# Side-chain substitutions in a minibinder against a HigA2-like protein

The target is a HigA2-like helix-turn-helix domain-containing protein from unclassified Caudoviricetes.

Target sequence: MTLSFKYAFEAITNDVEEQNSLIFRAELLLKLRDAVKNATPEQIENIGSERYKWMKKGKISDLYAIDLIEAAGHLGFRVLPVLEEIEILE

Starting minibinder: PSEKELEKAKIAEEIEKDILEILNLIKDQISEEELERHYIEAAYIPDLTQRKGAPAGVILLKAVFKDHNSPEVLKVKNRIIKHIYRLAQ

The predicted pose of the binder on its target:
Amino acid sequence: MTLSFKYAFEAITNDVEEQNSLIFRAELLLKLRDAVKNATPEQIENIGSERYKWMKKGKISDLYAIDLIEAAGHLGFRVLPVLEEIEILE
Amino acid sequence: PSEKELEKAKIAEEIEKDILEILNLIKDQISEEELERHYIEAAYIPDLTQRKGAPAGVILLKAVFKDHNSPEVLKVKNRIIKHIYRLAQ
């Protein structure tokens, strides 16, 4: 089964701006998981120990979108946007 | 940090420990990617609880693990719910 962060985060808020922020941060963090696990000491230093710790612990509450975009760069990735139409359910 | 802040940090750590216990109980039933997805979702519970209250934290817990309701998992979920209410105080 293909699950996404939409189900959980849509359950806790009706604020679309909050939903989009949580989903974006969680999805980006998930996509970076292997790179975070395999990060070199130099990459960890560039990310910063506090940011790196929060990424390893999955703590999006302490990570802004810019934190994850910057960390992705240090891990060797460019972050490019994709727009997805929000599904409206009755 | 105040004594209240230290106590809340301790309760949040108890919630994280219990979430890891659920993940260990279900690790053979879902993919590693889905385990990590659940971990990221559940790691938000303490912050959500403190900002929006215990009912919100419980909603997130139930949403994350909605398909996992074995007796062993339910026991841990109930323990987490108690910690969520402690954290919101």
């Amino acid at each position: 089964m293909t699950l996404s962060f939409k189900y959980a985060f849509e359950a806790i808020t009706n604020d679309v701006e909050e939903q989009n922020s949580l989903i974006f941060r969680a999805e980006l963090l998930l996509k970076l998981r292997d790179a975070v696990k395999n990060a070199t000491p130099e990459q960890i230093e560039n990310i910063g120990s506090e940011r790196y710790k929060w990424m390893k612990k999955g703590k999006i509450s302490d990570l802004y979108a810019i934190d994850l975009i910057e960390a992705a760069g240090h891990l060797g990735f460019r972050v490019l946007p994709v727009l997805e139409e929000i599904e409206i359910l009755e | 940090p105040s004594e209240k802040e230290l106590e809340k940090a301790k309760i949040a750590e108890e919630i994280e420990k219990d979430i890891l216990e659920i993940l260990n109980l279900i690790k053979d039933q879902i993919s590693e990617e889905e385990l990590e997805r659940h971990y990221i979702e559940a790691a938000y519970i303490p912050d959500l609880t403190q900002r929006k209250g215990a009912p919100a934290g419980v909603i997130l817990l139930k949403a994350v693990f909605k398909d996992h309701n074995s007796p062993e998992v339910l026991k841990v979920k109930n323990r987490i719910i108690k910690h969520i209410y402690r954290l919101a105080q």

Every structure and effect described here was predicted by computation, and none was measured.

## Trial 1

The binder substitutions Glu33→Thr and Leu48→Gln were computed to be roughly neutral. On the binder's second helix, Glu33 had rested against target Leu30 and Arg33, and the shorter threonine reached only Leu30. Gln48 kept leucine's contact with target Ile12. Neither was retained.

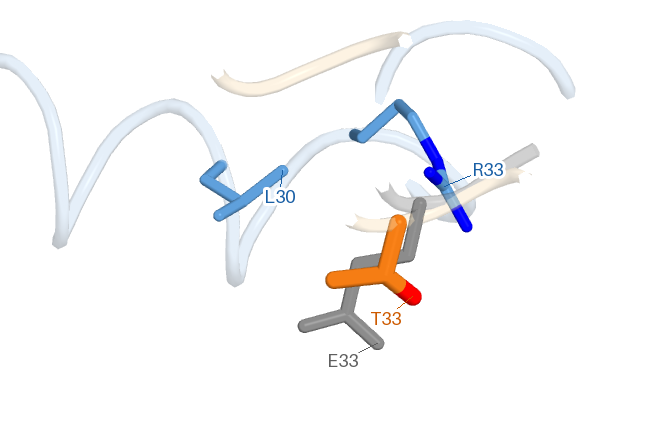
Glu33→Thr beside target Leu30 and Arg33, with the old side chain gray, the new one orange and target residues blue. Only one of the repeated predictions is pictured each time, with dashes for its possible hydrogen bonds; some don't hold up in repeat predictions, and the text doesn't count them.

## Trial 2

Glu32→Ser was computed to be favorable and entered the working design. Serine gave up a salt bridge to target Lys37 and found no lasting partner, while binder Glu41 and Tyr44 gained contact with target Phe9. Those gains had also appeared in trial 1 without benefit, so the contacts left the improvement unexplained.

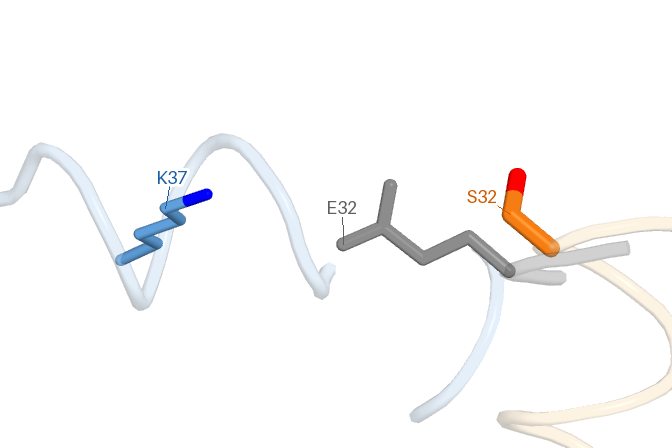
Glu32→Ser with target Lys37.

## Trial 3

Tyr39→Arg was computed to be strongly unfavorable and was discarded. The tyrosine, on the second helix, had hydrogen-bonded to the backbone of target Lys57. The variant could not be placed reliably on the target, so the cause remained unclear.

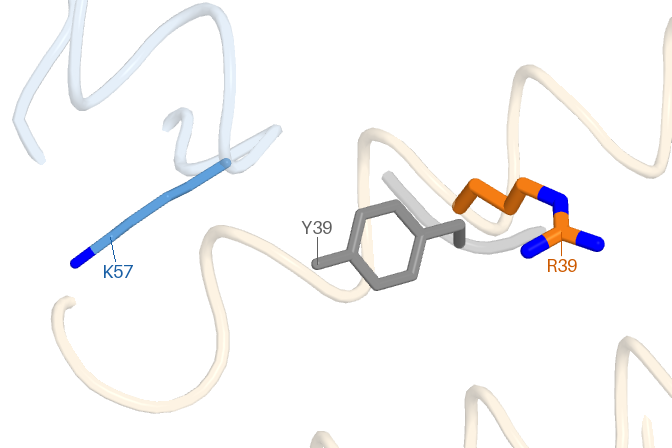
Tyr39→Arg near target Lys57, with the variant overlaid on the earlier design's pose.

## Trial 4

Leu48→Ala was computed to be highly unfavorable. Leucine had touched target Ile12, but alanine held no stable contact. The binder moved, and its Glu33 and Glu36 left target Leu30. In this sequence, the larger side chain may have helped seat the helix, and Leu48 stayed.

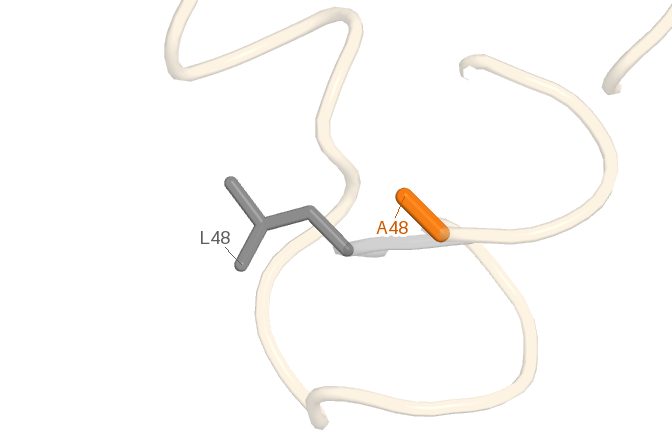
Leu48→Ala, with the old binder overlaid on the new pose and no target residue near enough to draw.

## Trial 5

Together, Leu48→Ile and Val64→Met were computed to be strongly unfavorable, and both were dropped. Isoleucine still met target Ile12, and methionine, on the third helix, only grazed target Ala8, as valine had. Binder Leu60 lost target Phe9, but the contacts did not reveal which substitution was responsible.

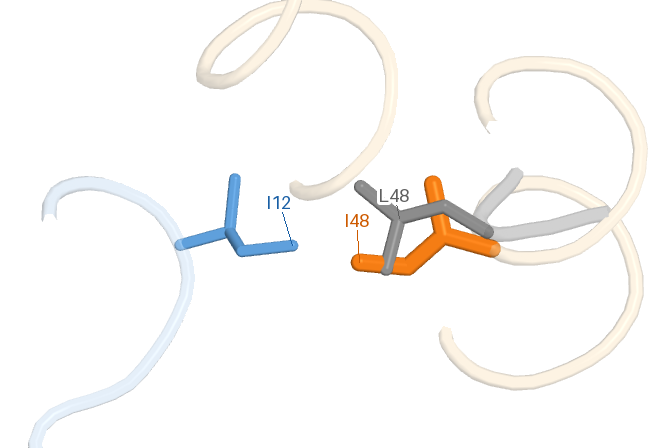
Leu48→Ile against target Ile12.

## Trial 6

The combination of Tyr39→Arg, Arg51→Glu and Ile59→Arg was computed to be favorable, and all three joined the working design. Arg39 hydrogen-bonded to the backbone of target Lys56 as well as Lys57, a role suited to a long side chain rich in donors. Binder position 51 had no persistent partner before or after, and Arg59 touched target Ala11 and Ile12 more lightly than isoleucine had.

New salt bridges linked binder Glu16 to target Lys59 and binder Glu33 to target Arg33. Since Tyr39→Arg alone had been strongly unfavorable, its effect apparently depended on the accompanying changes.

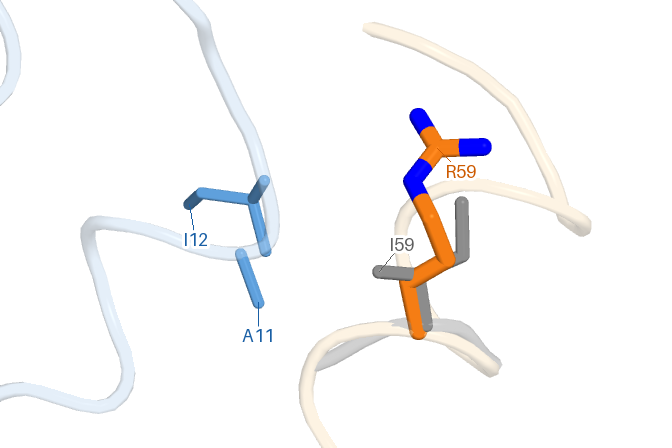
Ile59→Arg beside target Ala11 and Ile12.

## Trial 7

Ala43→Leu with Leu48→Ala was computed to be favorable, and the pair was carried forward. Leu43, on the second helix, brushed the target loop at Lys57 and Gly58, much as alanine had. This time Ala48 stayed against target Ile12. Binder Tyr44 gained target Ile60, although Arg39 lost its bond to target Lys56.

The larger residue at 43 may have seated the helix so that a small one fitted at 48. However, the substitutions from trial 6 were also present, so Leu43 alone could not be credited for the contrast with trial 4.

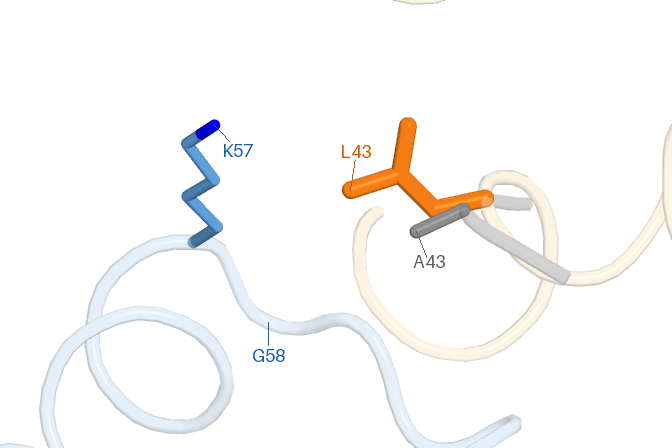
Ala43→Leu next to target Lys57 and Gly58.

## Trial 8

Ile40→Tyr, Leu43→Ser and Asp47→Arg, all on the second helix, were computed to be unfavorable and were not kept. Ile40 had nestled against target Ala26, Leu29 and Leu30, whereas tyrosine traded Ala26 for Gly58. Ser43 hydrogen-bonded to the backbone of target Gly58. Arg47 kept aspartate's contact with target Ser61, adding a bond to its backbone and a salt bridge to target Asp62. These polar gains may have been outweighed by a poorer hydrophobic fit.

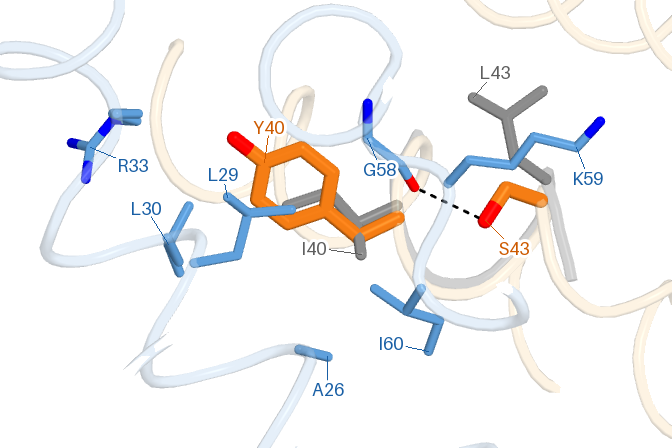
Ile40→Tyr and Leu43→Ser among target Ala26, Leu29, Leu30 and Gly58.

## Trial 9

Arg39→Glu, Tyr44→Thr and Lys52→His were computed to be highly unfavorable, leaving the working design unchanged. Glutamate, normally unable to donate a side-chain hydrogen bond, lost arginine's bond to the target Lys57 backbone. Tyr44 had spanned target Phe9, Ile12, Leu22, Ile60 and Ser61, of which the small threonine kept only Phe9 and Ile60. His52 replaced a salt bridge to target Glu18 with a hydrogen bond. Several losses thus coincided, and their shares could not be separated.

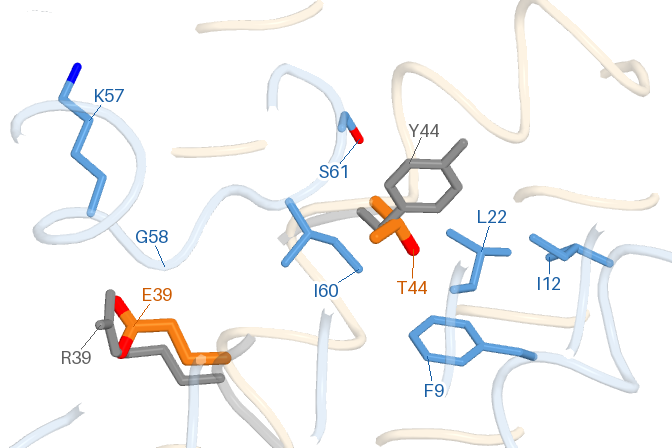
Tyr44→Thr and Arg39→Glu with target Phe9, Ile12, Leu22, Lys57, Ile60 and Ser61.

## Trial 10

The pair Arg39→Phe and Leu43→Ser was computed to be strongly unfavorable and was set aside. Phenylalanine lay against target Arg33 and Lys57 but could not hydrogen-bond to the Lys57 backbone. Ser43 bonded there instead, and binder Glu36 gained salt bridges to target Arg33 and Lys37 while losing Leu30. Again, new polar contacts seemed insufficient compensation.

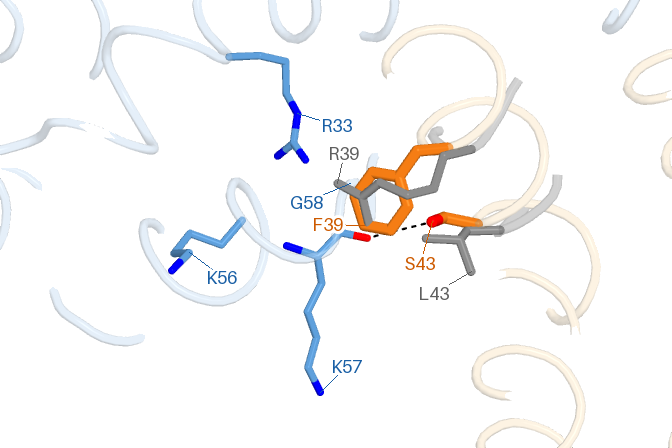
Arg39→Phe and Leu43→Ser near target Arg33, Lys56, Lys57 and Gly58.

## Trial 11

Glu33→Phe, Ala56→Phe and Lys66→Ile were computed to be markedly unfavorable, and none was adopted. Phe33 kept target Leu30 but forfeited the salt bridge to target Arg33. In a binder loop, Ile66 lost lysine's faint contact with target Phe5. Phe56, on the third helix, pressed more fully against target Ile12, while binder Ala48, Arg59 and Leu60 lost target Ile12, Ala11 and Phe9, respectively. The ring may have crowded its neighbors.

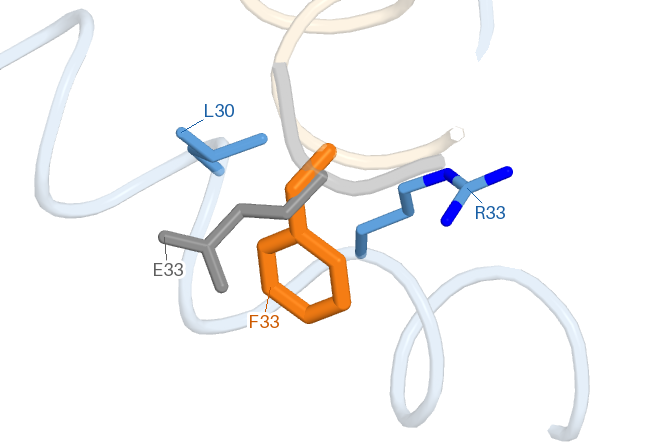
Glu33→Phe beside target Leu30 and Arg33.

## Trial 12

Arg59→Glu with Lys66→Leu was computed to make little difference, so neither was kept. Binder Arg59 had by now been modelled touching target Ala11 and bonding to its backbone, whereas glutamate only skimmed it. Leu66 reached target Thr2 and Ser4. Either these contacts mattered little or the changes offset each other.

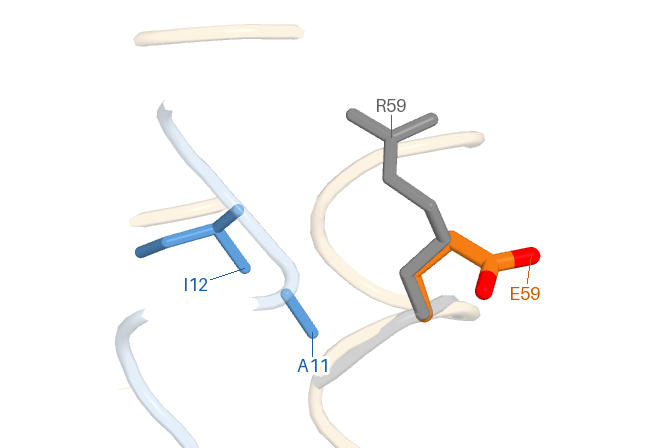
Arg59→Glu near target Ala11 and Ile12.

## Trial 13

Tyr44→Leu, Lys52→His and Leu60→Trp were computed to be strongly unfavorable and were discarded. Leu44, like threonine earlier, fell short of target Ile12 and Ser61. His52 again hydrogen-bonded to target Glu18 in place of the salt bridge. On the third helix, Trp60 kept leucine's contacts with target Ala8, Phe9 and Ile12 and added Ala11, but binder Arg59 and Ala63 lost Ala11 and Ala8, respectively. Too little bulk at 44 or too much at 60 could have been responsible.

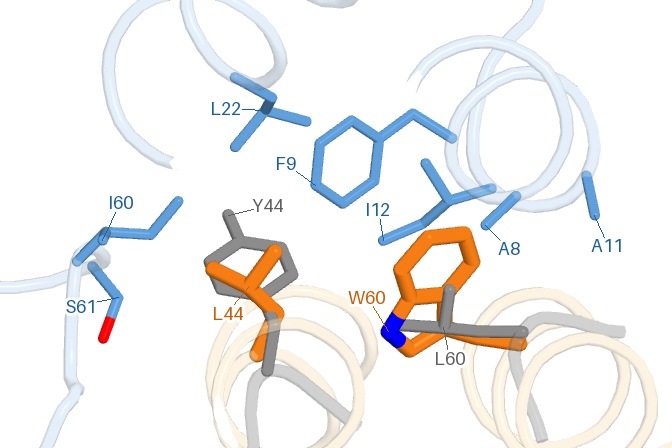
Tyr44→Leu and Leu60→Trp around target Ala8, Phe9, Ala11, Ile12, Leu22 and Ser61.

## Trial 14

Ile40→Val, Ala48→Gly and Lys52→Arg were computed to be very unfavorable, and the working design stood. No dependable binding arrangement emerged, so new contacts could not be read. Valine shortened the side chain facing target Ala26, Leu29 and Leu30, and glycine removed the methyl group facing target Ile12. Glycine also tends to destabilize helices, but any such cause was conjectural.

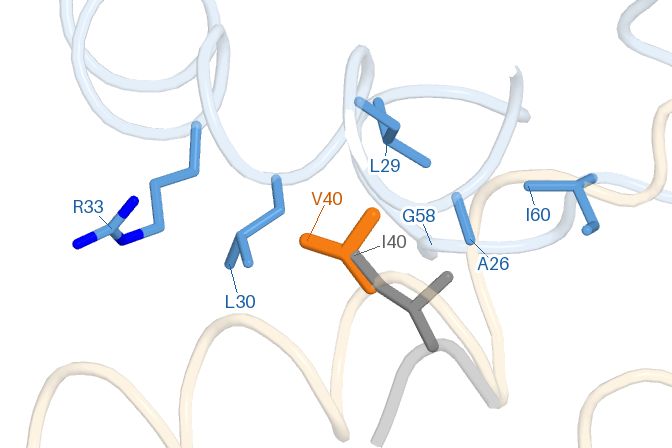
Ile40→Val near target Ala26, Leu29 and Leu30, with the variant overlaid on the earlier design's pose.

## Trial 15

Glu16→Asp and Ala56→Glu were computed to be about neutral and were not retained. On the first helix, the shorter aspartate preserved the salt bridge to target Lys59, suggesting that either acid could serve. Glu56 made fuller contact with target Ile12 than alanine had, with no net benefit.

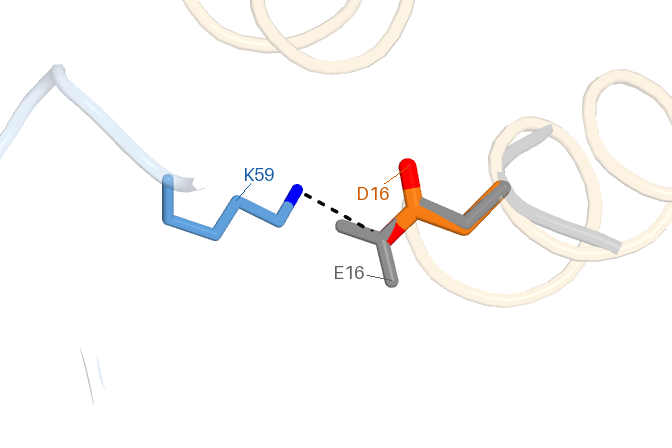
Glu16→Asp with target Lys59.

## Trial 16

Glu36→Arg, Lys52→His and Arg59→Lys were computed to be essentially neutral, and none was carried forward. Arg36 kept glutamate's contacts with target Leu30 and Arg33 and added backbone bonds to target Met55 and Lys56. Lys59 on the binder touched target Ala11 without arginine's hydrogen bond. His52 once more hydrogen-bonded to target Glu18. Its tolerance here pointed toward the other substitutions in trials 9 and 13, both of which replaced Tyr44.

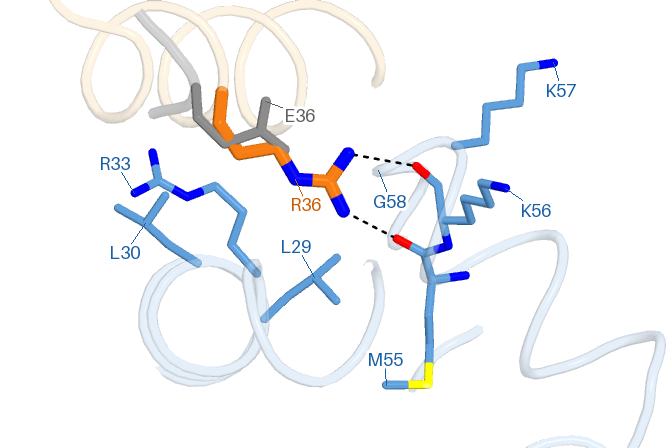
Glu36→Arg with target Leu30, Arg33, Met55 and Lys56.

## Trial 17

Ile40→Phe with Asp47→Ser was computed to be unfavorable and was dropped. Like tyrosine, phenylalanine kept target Leu29 and Leu30 but exchanged Ala26 for Gly58. Ser47 had only slight contact with target Ser61. The recurring pattern suggested that a flat ring fitted this patch less well than branched isoleucine, although both trials also altered Asp47.

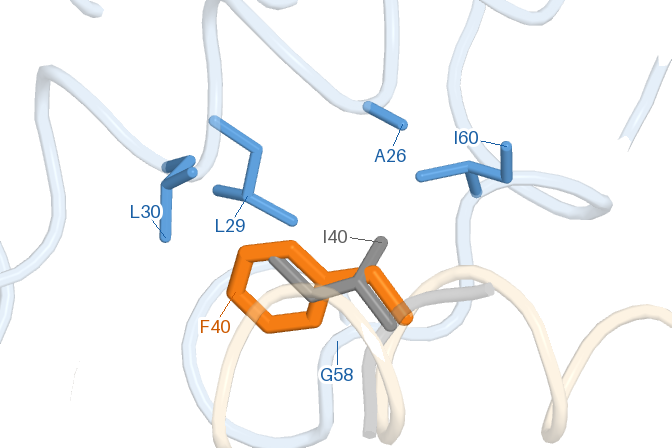
Ile40→Phe among target Ala26, Leu29, Leu30 and Gly58.

## Trial 18

Arg39→Phe, Lys52→Arg and Glu72→Lys were computed to be strongly unfavorable, so none was kept. The binder settled in a different position, without the bond from residue 39 to target Lys57 or the salt bridge from residue 52 to target Glu18. Position 72, on the fourth helix, had no lasting target partner in either form. Preserving the positive charge at 52 had not ensured that its pairing survived.

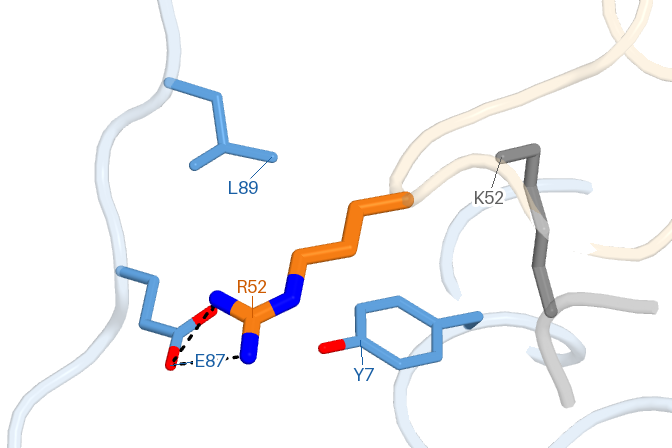
Lys52→Arg near target Tyr7, Glu87 and Leu89, with the old binder overlaid on the new pose.

## Trial 19

Glu16→Gln, Leu43→Ile and Ala63→Ile were computed to be highly unfavorable and were discarded. Uncharged Gln16 lost the salt bridge to target Lys59. Ile43 lay against target Gly58 and Lys59, while Ile63, on the third helix, lost alanine's contact with target Ala8. The binder was displaced, separating its Tyr44 from target Ile60 and its Ala48 from target Ile12. The lost charge or the added branching near the backbone could have contributed.

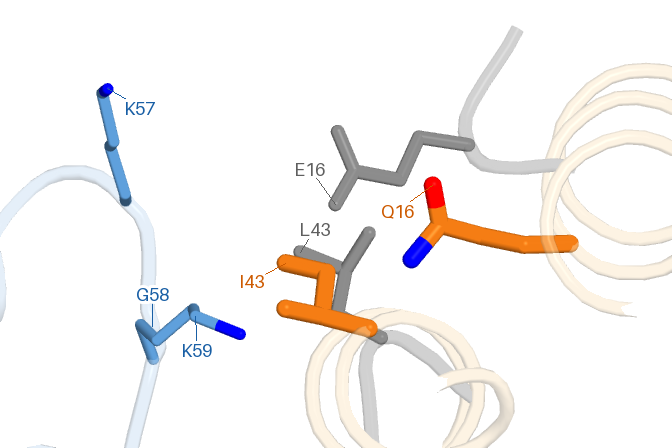
Leu43→Ile and Glu16→Gln near target Lys57, Gly58 and Lys59.

## The resulting design

The best design was the one from trial 7, carrying Glu32→Ser, Tyr39→Arg, Ala43→Leu, Leu48→Ala, Arg51→Glu and Ile59→Arg. It was computed to be far more favorable than the starting binder, with a confidently predicted interface.

Final sequence: PSEKELEKAKIAEEIEKDILEILNLIKDQISSEELERHRIEALYIPDATQEKGAPAGVRLLKAVFKDHNSPEVLKVKNRIIKHIYRLAQ

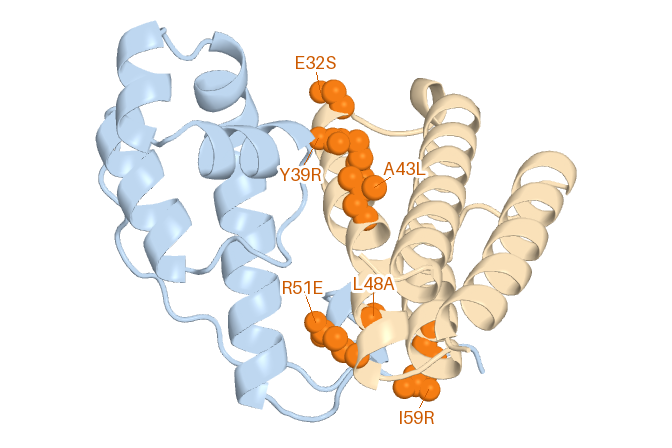
The whole final complex, with the target pale blue, the binder pale orange and side chains that differ from the start as orange spheres.

## What the predictions favor for this target

The predictions favored a hydrophobic center built from the binder's second and third helices. Branched Ile40 covered target Ala26, Leu29 and Leu30, aromatic Tyr44 spanned target Phe9, Ile12, Leu22 and the Ile60–Ser61 loop, and Leu60 met target Ala8, Phe9 and Ile12. Small Ala63 sat against target Ala8. Ala48 was favorable alongside Leu43, but not alone in an earlier sequence.

Around that center, the preferred design had a hydrogen-bond donor at 39 for the target Lys57 backbone, with arginine succeeding only in combination. Acids at binder positions 16 and 33 paired with target Lys59 and Arg33, while binder Arg37, never varied, and Lys52 paired with target Glu27 and Glu18. Binder positions 36 and 59 appeared more tolerant, and serine was preferred to glutamate at 32.

The predictions argued against rings at 40, smaller residues at 44, replacing Leu43, non-donors at 39 and bulky hydrophobic residues at 56, 60 or 63, although all these warnings came from combined substitutions. Extra hydrogen bonds and salt bridges were no guarantee of a better prediction, particularly when the hydrophobic fit changed with them.